Student: Which surface does the binder cover on this YdhG-like domain-containing protein from Gordonia amarae?

Target: MGNRRTVADPEASVDDFLSTVGEQRRTESRALIATMNEITGEPAVMWGSAIIGFGVDDSGESAWPLLAFSPRKTKISLYITSDAGSLTPQLDAIGKYTIGKGCIYLNKLADVDSAALSELIARVYADKTTD

Starting binder: SEEEELMKEANELFERLLREEIKARLSKNLEERKKYVESIFDEKAKNIPVESVRETLEDMRDNFWVYVREVLKQ

Predicted starting complex, target first:
Amino acid sequence: MGNRRTVADPEASVDDFLSTVGEQRRTESRALIATMNEITGEPAVMWGSAIIGFGVDDSGESAWPLLAFSPRKTKISLYITSDAGSLTPQLDAIGKYTIGKGCIYLNKLADVDSAALSELIARVYADKTTD
Amino acid sequence: SEEEELMKEANELFERLLREEIKARLSKNLEERKKYVESIFDEKAKNIPVESVRETLEDMRDNFWVYVREVLKQ
């Protein structure tokens, strides 16, 4: 944990990182990577030690990926919303999740409808890339 | 439950750090603010025995700055 910073590291291998997670998380991560790559047209990049991000939002004091997730042991963290109120119809459609600070948590991808999740992610991306 | 109580502590810490950051950004440089926030999250996570709460604290640490930006847009 220490002095780790959450910054883009294009030299770090996403495949090497995924070799350290469990098989279920690896399979889930590859599905999310495919979805987010299709939506953004961006390659997957490691951000810090545990976040897989797509694109860059550098409009603030700190750069952050436009879409990102982290395959944790107890949950998948999706860093895809900052305003849950505006996303309520899309969130109502996905299935089982919990709301965190600037993110949502999934226990597993099987808890959500894949098409509905893809629509939610695409809406988040569209919101972030519209003027 | 222990998890629920520890999650409440994590959320309270996040809200405290958010209030402190809003004030600190008026007078302190970004690197000082980053080091402070990161150290507080890291120290809290070391003392949490429940893995799901430790992971939540790691998520809070990782995306704190984007959350601040989104709050300040409003």
């Amino acid at each position: 944990m220490g002095n780790r910073r959450t910054v883009a590291d294009p030299e770090a291998s996403v495949d090497d990182f995924l070799s350290t997670v469990g098989e279920q998380r690896r399979t889930e991560s590859r599905a999310l990577i495919a979805t987010m790559n299709e939506i953004t047209g961006e390659p997957a990049v490691m951000w810090g030690s545990a976040i897989i991000g797509f694109g860059v939002d550098d409009s603030g004091e700190s750069a952050w990926p436009l879409l990102a997730f982290s395959p944790r042991k107890t949950k998948i963290s999706l860093y895809i919303t900052s305003d849950a109120g505006s996303l309520t119809p899309q969130l109502d459609a996905i299935g089982k999740y919990t709301i965190g600070k600037g993110c949502i948590y999934l226990n597993k991808l099987a808890d959500v409808d894949s098409a509905a999740l893809s629509e939610l992610i695409a809406r988040v991306y569209a919101d972030k890339t519209t003027d | 439950s222990e998890e629920e109580e520890l999650m409440k502590e994590a959320n309270e810490l996040f809200e405290r750090l958010l209030r402190e950051e809003i004030k600190a950004r008026l007078s302190k440089n970004l690197e000082e603010r980053k080091k402070y926030v990161e150290s507080i999250f890291d120290e809290k996570a070391k003392n949490i025995p429940v893995e799901s709460v430790r992971e939540t604290l790691e998520d809070m640490r990782d995306n704190f700055w984007v959350y601040v930006r989104e709050v300040l847009k409003q």

Tutor: It covers strand residues I51, S77, Y79 and Y105 and the surrounding loops, which carry R4, R5, E61, W64, R72 to K75 and K101. The binder's third helix makes most of the contacts. All structures and rankings here are computed, and none reflects a measured affinity.

Student: The first step is D42Q+E55P. D42 grazes target M1, while E55 lies against the target's R72–T74 loop and hydrogen-bonds to it.

Tutor: The variant ranks far worse, with no reliable pose. Proline cannot make those side-chain bonds and may distort helix 3, though D42Q could contribute.

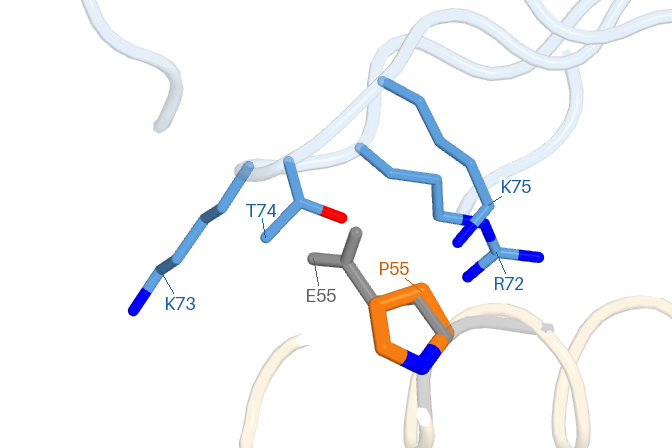
E55P overlaid on the earlier pose beside target R72 to K75, with the old side chain gray, the new one orange and target residues blue. Only one of the repeated predictions is pictured each time, with dashes for its possible hydrogen bonds; only those that persist from model to model count as bonds in the text.

Student: What about Y67V? The tyrosine rests on target K101 and G102.

Tutor: The modelled interface deteriorates. Valine hardly reaches either residue, probably being too short to replace the ring.

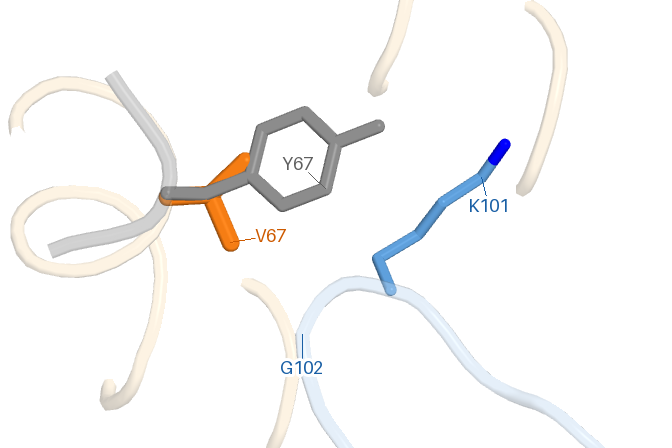
Y67V beside target K101 and G102.

Student: D62N+Y67S changes that tyrosine too. D62 hydrogen-bonds to target T6, touches I51 and forms a salt bridge with R72.

Tutor: It ranks worse. N62 loses the bridge but adds target W64 and Y79, while S67 has no lasting contact. Losing the ring may again matter, but the two effects are entangled.

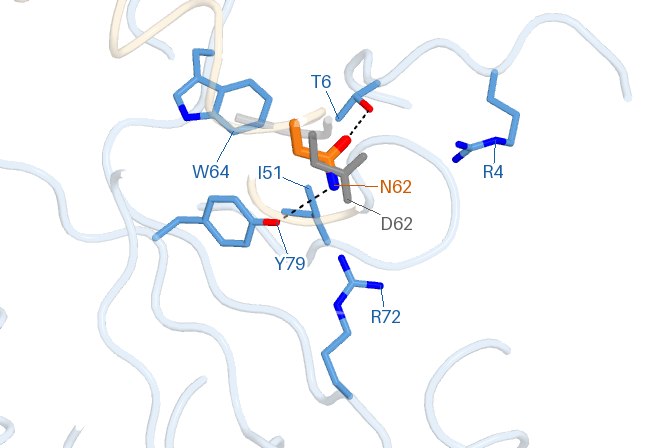
D62N among target T6, I51, W64, R72 and Y79.

Student: And A45I, in helix 2, where alanine has no regular target partner?

Tutor: The ranking holds about level. Isoleucine finds no partner either, so the starting design stays the running best.

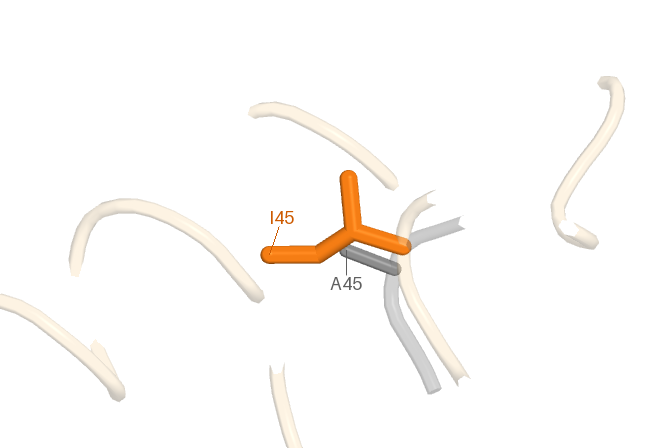
A45I, with no target residue near enough to draw.

Student: E70D shortens a helix 3 residue that also lacks a stable contact.

Tutor: Little changes. Aspartate keeps the charge and likewise stays clear of the target.

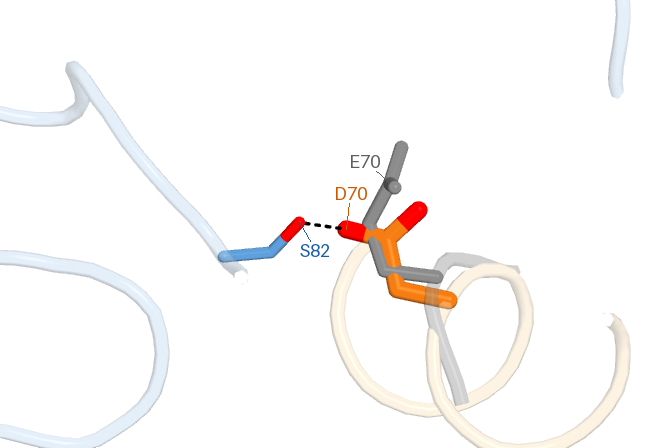
E70D near target S82.

Student: Next is D62F+N63I. D62 meets target T6, I51 and R72; N63 touches Y79 and hydrogen-bonds to the K101 and G102 backbone.

Tutor: The modelled interface deteriorates sharply. F62 contacts target T6, I51, W64, P65 and Y79, while I63 meets T81, K101 and G102. Both give up polar bonds, and this pair cannot show which is responsible.

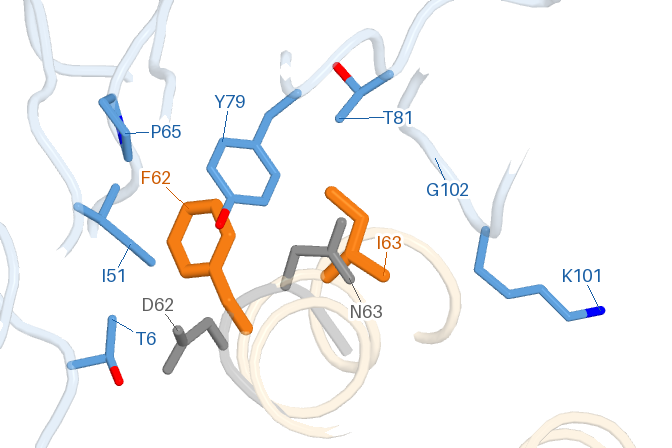
D62F+N63I among target T6, I51, P65, Y79, T81, K101 and G102.

Student: What of F14W+D42I? F14, in helix 1, leans on target K101, and D42 just brushes M1.

Tutor: That ranks far worse. W14 still meets K101, and I42 makes no persistent contact. The larger ring may fit poorly, but the contacts don't explain so big a drop.

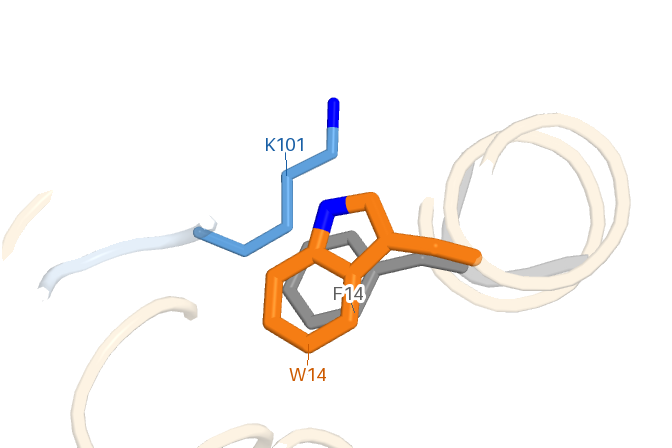
F14W beside target K101.

Student: Now D62F alone, replacing the aspartate that meets target T6, I51 and R72.

Tutor: The modelled interface improves, making this the running best. The ring settles against target T6, I51, W64, P65 and Y79, a largely nonpolar patch that plausibly suits it better than a charge. This implicates N63I in the earlier drop, at least alongside F62.

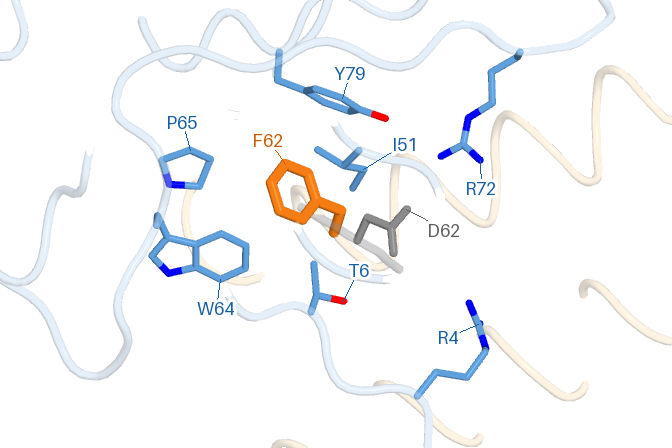
D62F among target T6, I51, W64, P65, R72 and Y79.

Student: On that design, E55Y? The glutamate grips the target's R72–T74 loop and now pairs with K75 too.

Tutor: It ranks worse. Tyrosine still lies against the loop, but the hydrogen bonds and salt bridge vanish. Those polar interactions seem to matter more than coverage.

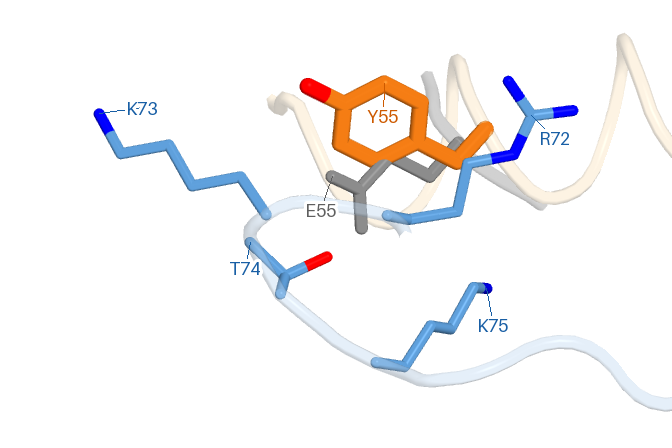
E55Y beside target R72 to K75.

Student: Then K34L+R61L. K34 here only skims target S62; R61 lies against target R4 and hydrogen-bonds to its backbone, despite their like charges.

Tutor: The variant falls to a far worse rank. L34 grazes target R5, and L61 loses touch. Releasing R4 is a plausible cause, though neither mutation is tested alone.

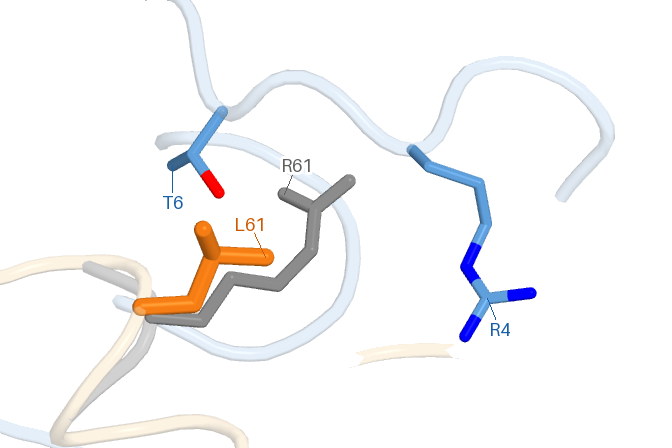
R61L near target R4 and T6.

Student: How does R69K fare? The arginine forms a salt bridge with target D57.

Tutor: About the same, and it is not kept. Lysine preserves the bridge and adds a hydrogen bond to target S59, so either positive side chain appears to serve.

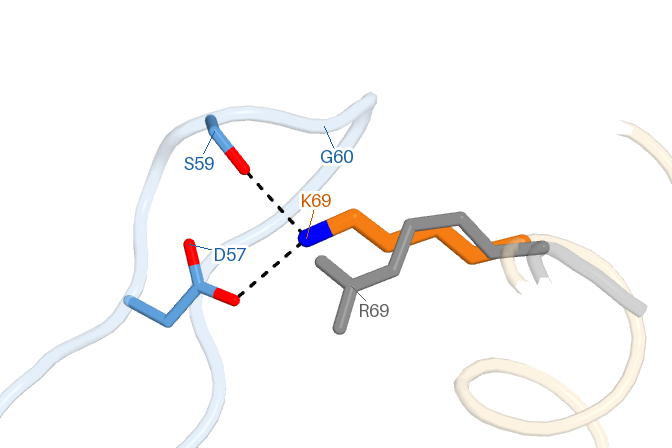
R69K beside target D57, S59 and G60.

Student: F62A removes the ring lying on target T6, I51, W64, P65 and Y79.

Tutor: It ranks better and becomes the running best. Alanine only lightly touches T6, I51 and W64, so the contacts don't explain the gain. Perhaps shedding aspartate is the real benefit, and a small, helix-friendly residue fits more easily.

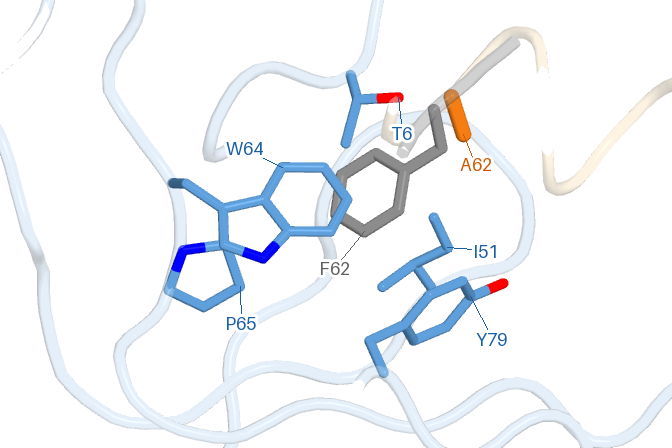
F62A among target T6, I51, W64, P65 and Y79.

Student: Next, L30F+N63V. L30 rests on target E61; N63 now touches W64 and Y79 and hydrogen-bonds to the K101 backbone.

Tutor: The modelled interface improves, and both mutations are carried forward. F30 extends to target S62, while V63 keeps W64 and Y79 without the hydrogen bond. Valine may suit those rings, whereas the earlier isoleucine was larger and had F62 beside it. This step alone cannot divide the credit.

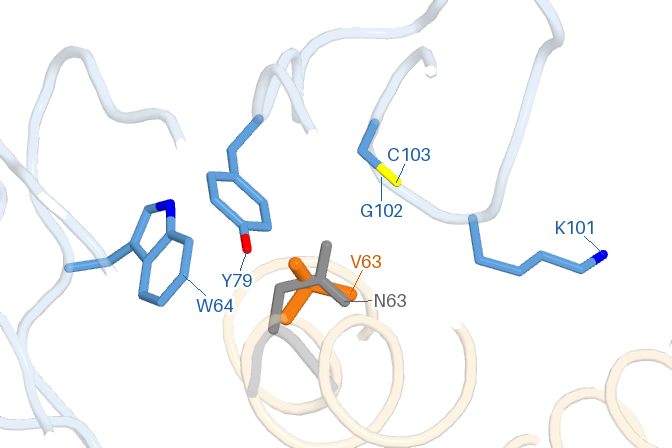
N63V among target W64, Y79, K101, G102 and C103.

Student: What happens with F14L+E55Q? F14 contacts target K101, and E55 bonds to the R72–T74 loop.

Tutor: It ranks far worse, and no dependable pose emerges. Losing the ring, the negative charge beside a basic loop, or both could be responsible.

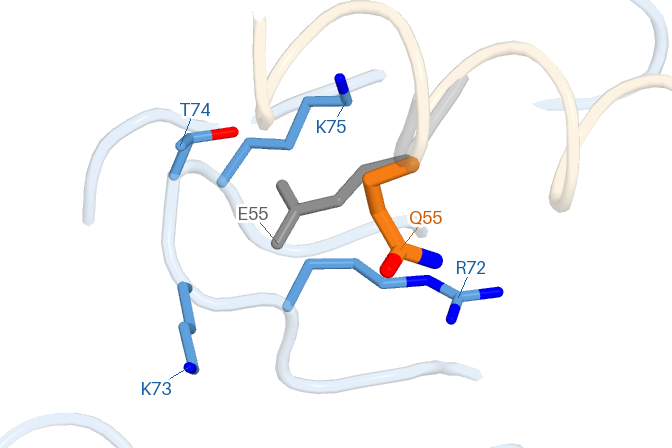
E55Q overlaid on the earlier pose beside target R72 to K75.

Student: And E58K+Y67V? E58 now forms a salt bridge with target R4, and Y67 covers K101 and G102.

Tutor: The modelled interface deteriorates. K58 loses the bridge and merely brushes target R72; V67 scarcely reaches G102. Y67V already ranked worse alone, so the cost of reversing the charge is uncertain.

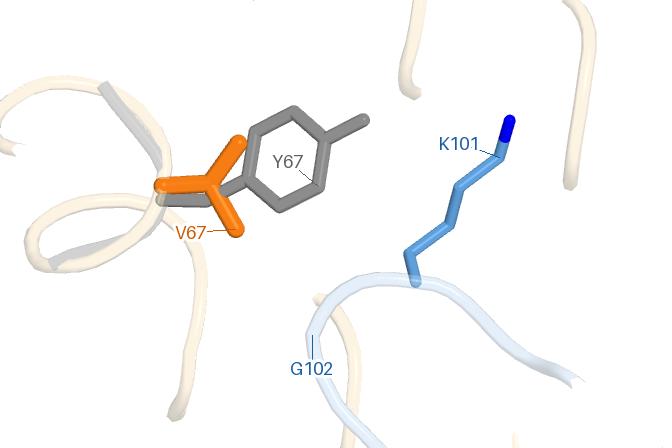
Y67V near target K101 and G102.

Student: F14Y adds a hydroxyl to the ring against target K101.

Tutor: The result is a worse rank. Y14 keeps the contact, but binder M60 loses its own with K101, and binder D59 its hydrogen bond to target Y105. The hydroxyl may disturb nearby packing.

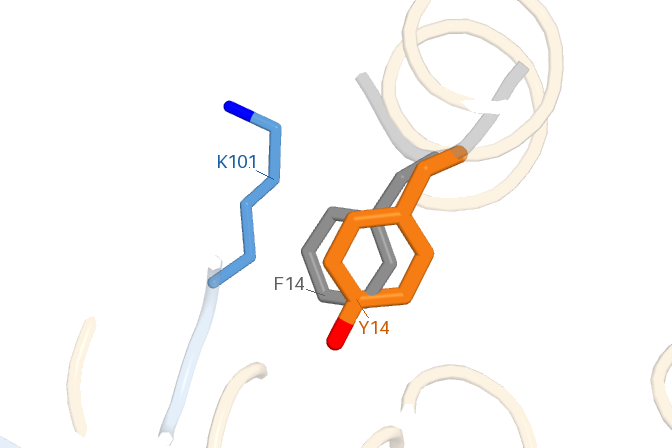
F14Y beside target K101.

Student: What about R33Q, where the helix 2 arginine pairs with target E61?

Tutor: The modelled interface deteriorates greatly. Glutamine makes no lasting contact, binder R25 also loses its bridge to E61, and binder F30 leaves target S62. R33 probably anchors this whole corner.

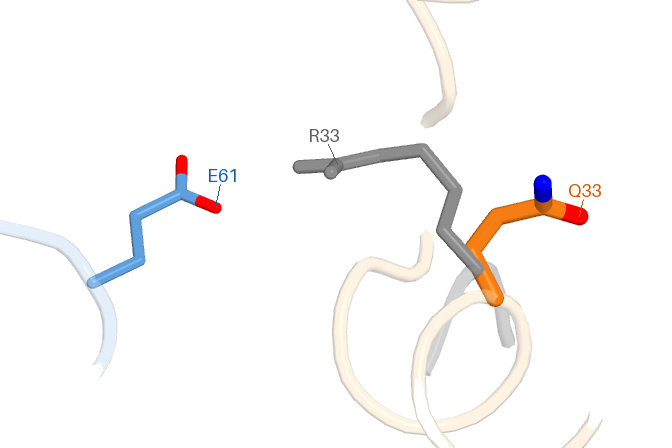
R33Q beside target E61.

Student: F30L restores leucine where phenylalanine touches target E61 and S62.

Tutor: The ranking is essentially unchanged, so F30 stays. Leucine keeps E61, and binder K34 and E38 regain contact with target R5. This suggests N63V supplied most of the pair's earlier gain.

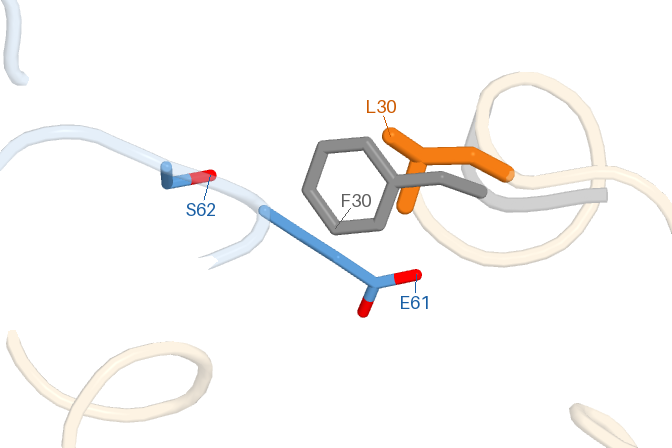
F30L beside target E61 and S62.

Student: Which design comes out best overall?

Tutor: The one carrying L30F+D62A+N63V. It ranks far better than the start, with a confidently predicted interface.

Final binder: SEEEELMKEANELFERLLREEIKARLSKNFEERKKYVESIFDEKAKNIPVESVRETLEDMRAVFWVYVREVLKQ

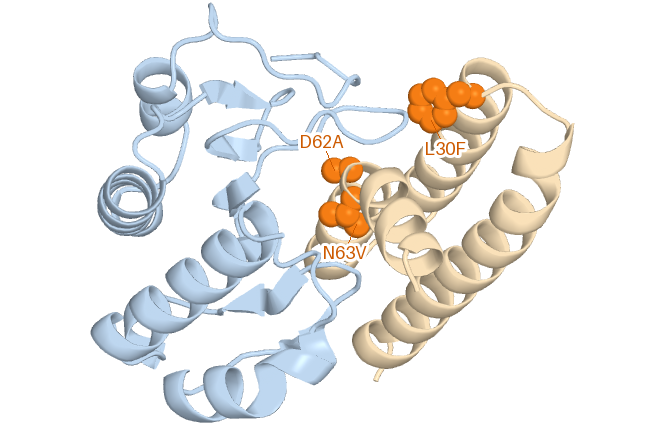
The final complex, with the target pale blue, the binder pale orange and side chains that differ from the start as orange spheres.

Student: So what does this target want from a binder?

Tutor: The predictions favor nonpolar residues at binder positions 62 and 63, facing the target's W64 and Y79 patch, with alanine and valine the best combination tried. Around them, they favor R33 against target E61, E55 bonding to the R72–T74 loop, and F14 and Y67 against K101. D59 bonds to target R72, S77 and Y79 but is never varied, and the case for R61 and E58 near target R4 rests on paired mutations. Position 69 accepts arginine or lysine, position 30 accepts leucine or phenylalanine, and the changes tried at 45 and 70 matter little.

The predictions argue against neutralizing R33, replacing E55, shrinking Y67, adding a hydroxyl to F14, or putting isoleucine at 63 beside phenylalanine at 62.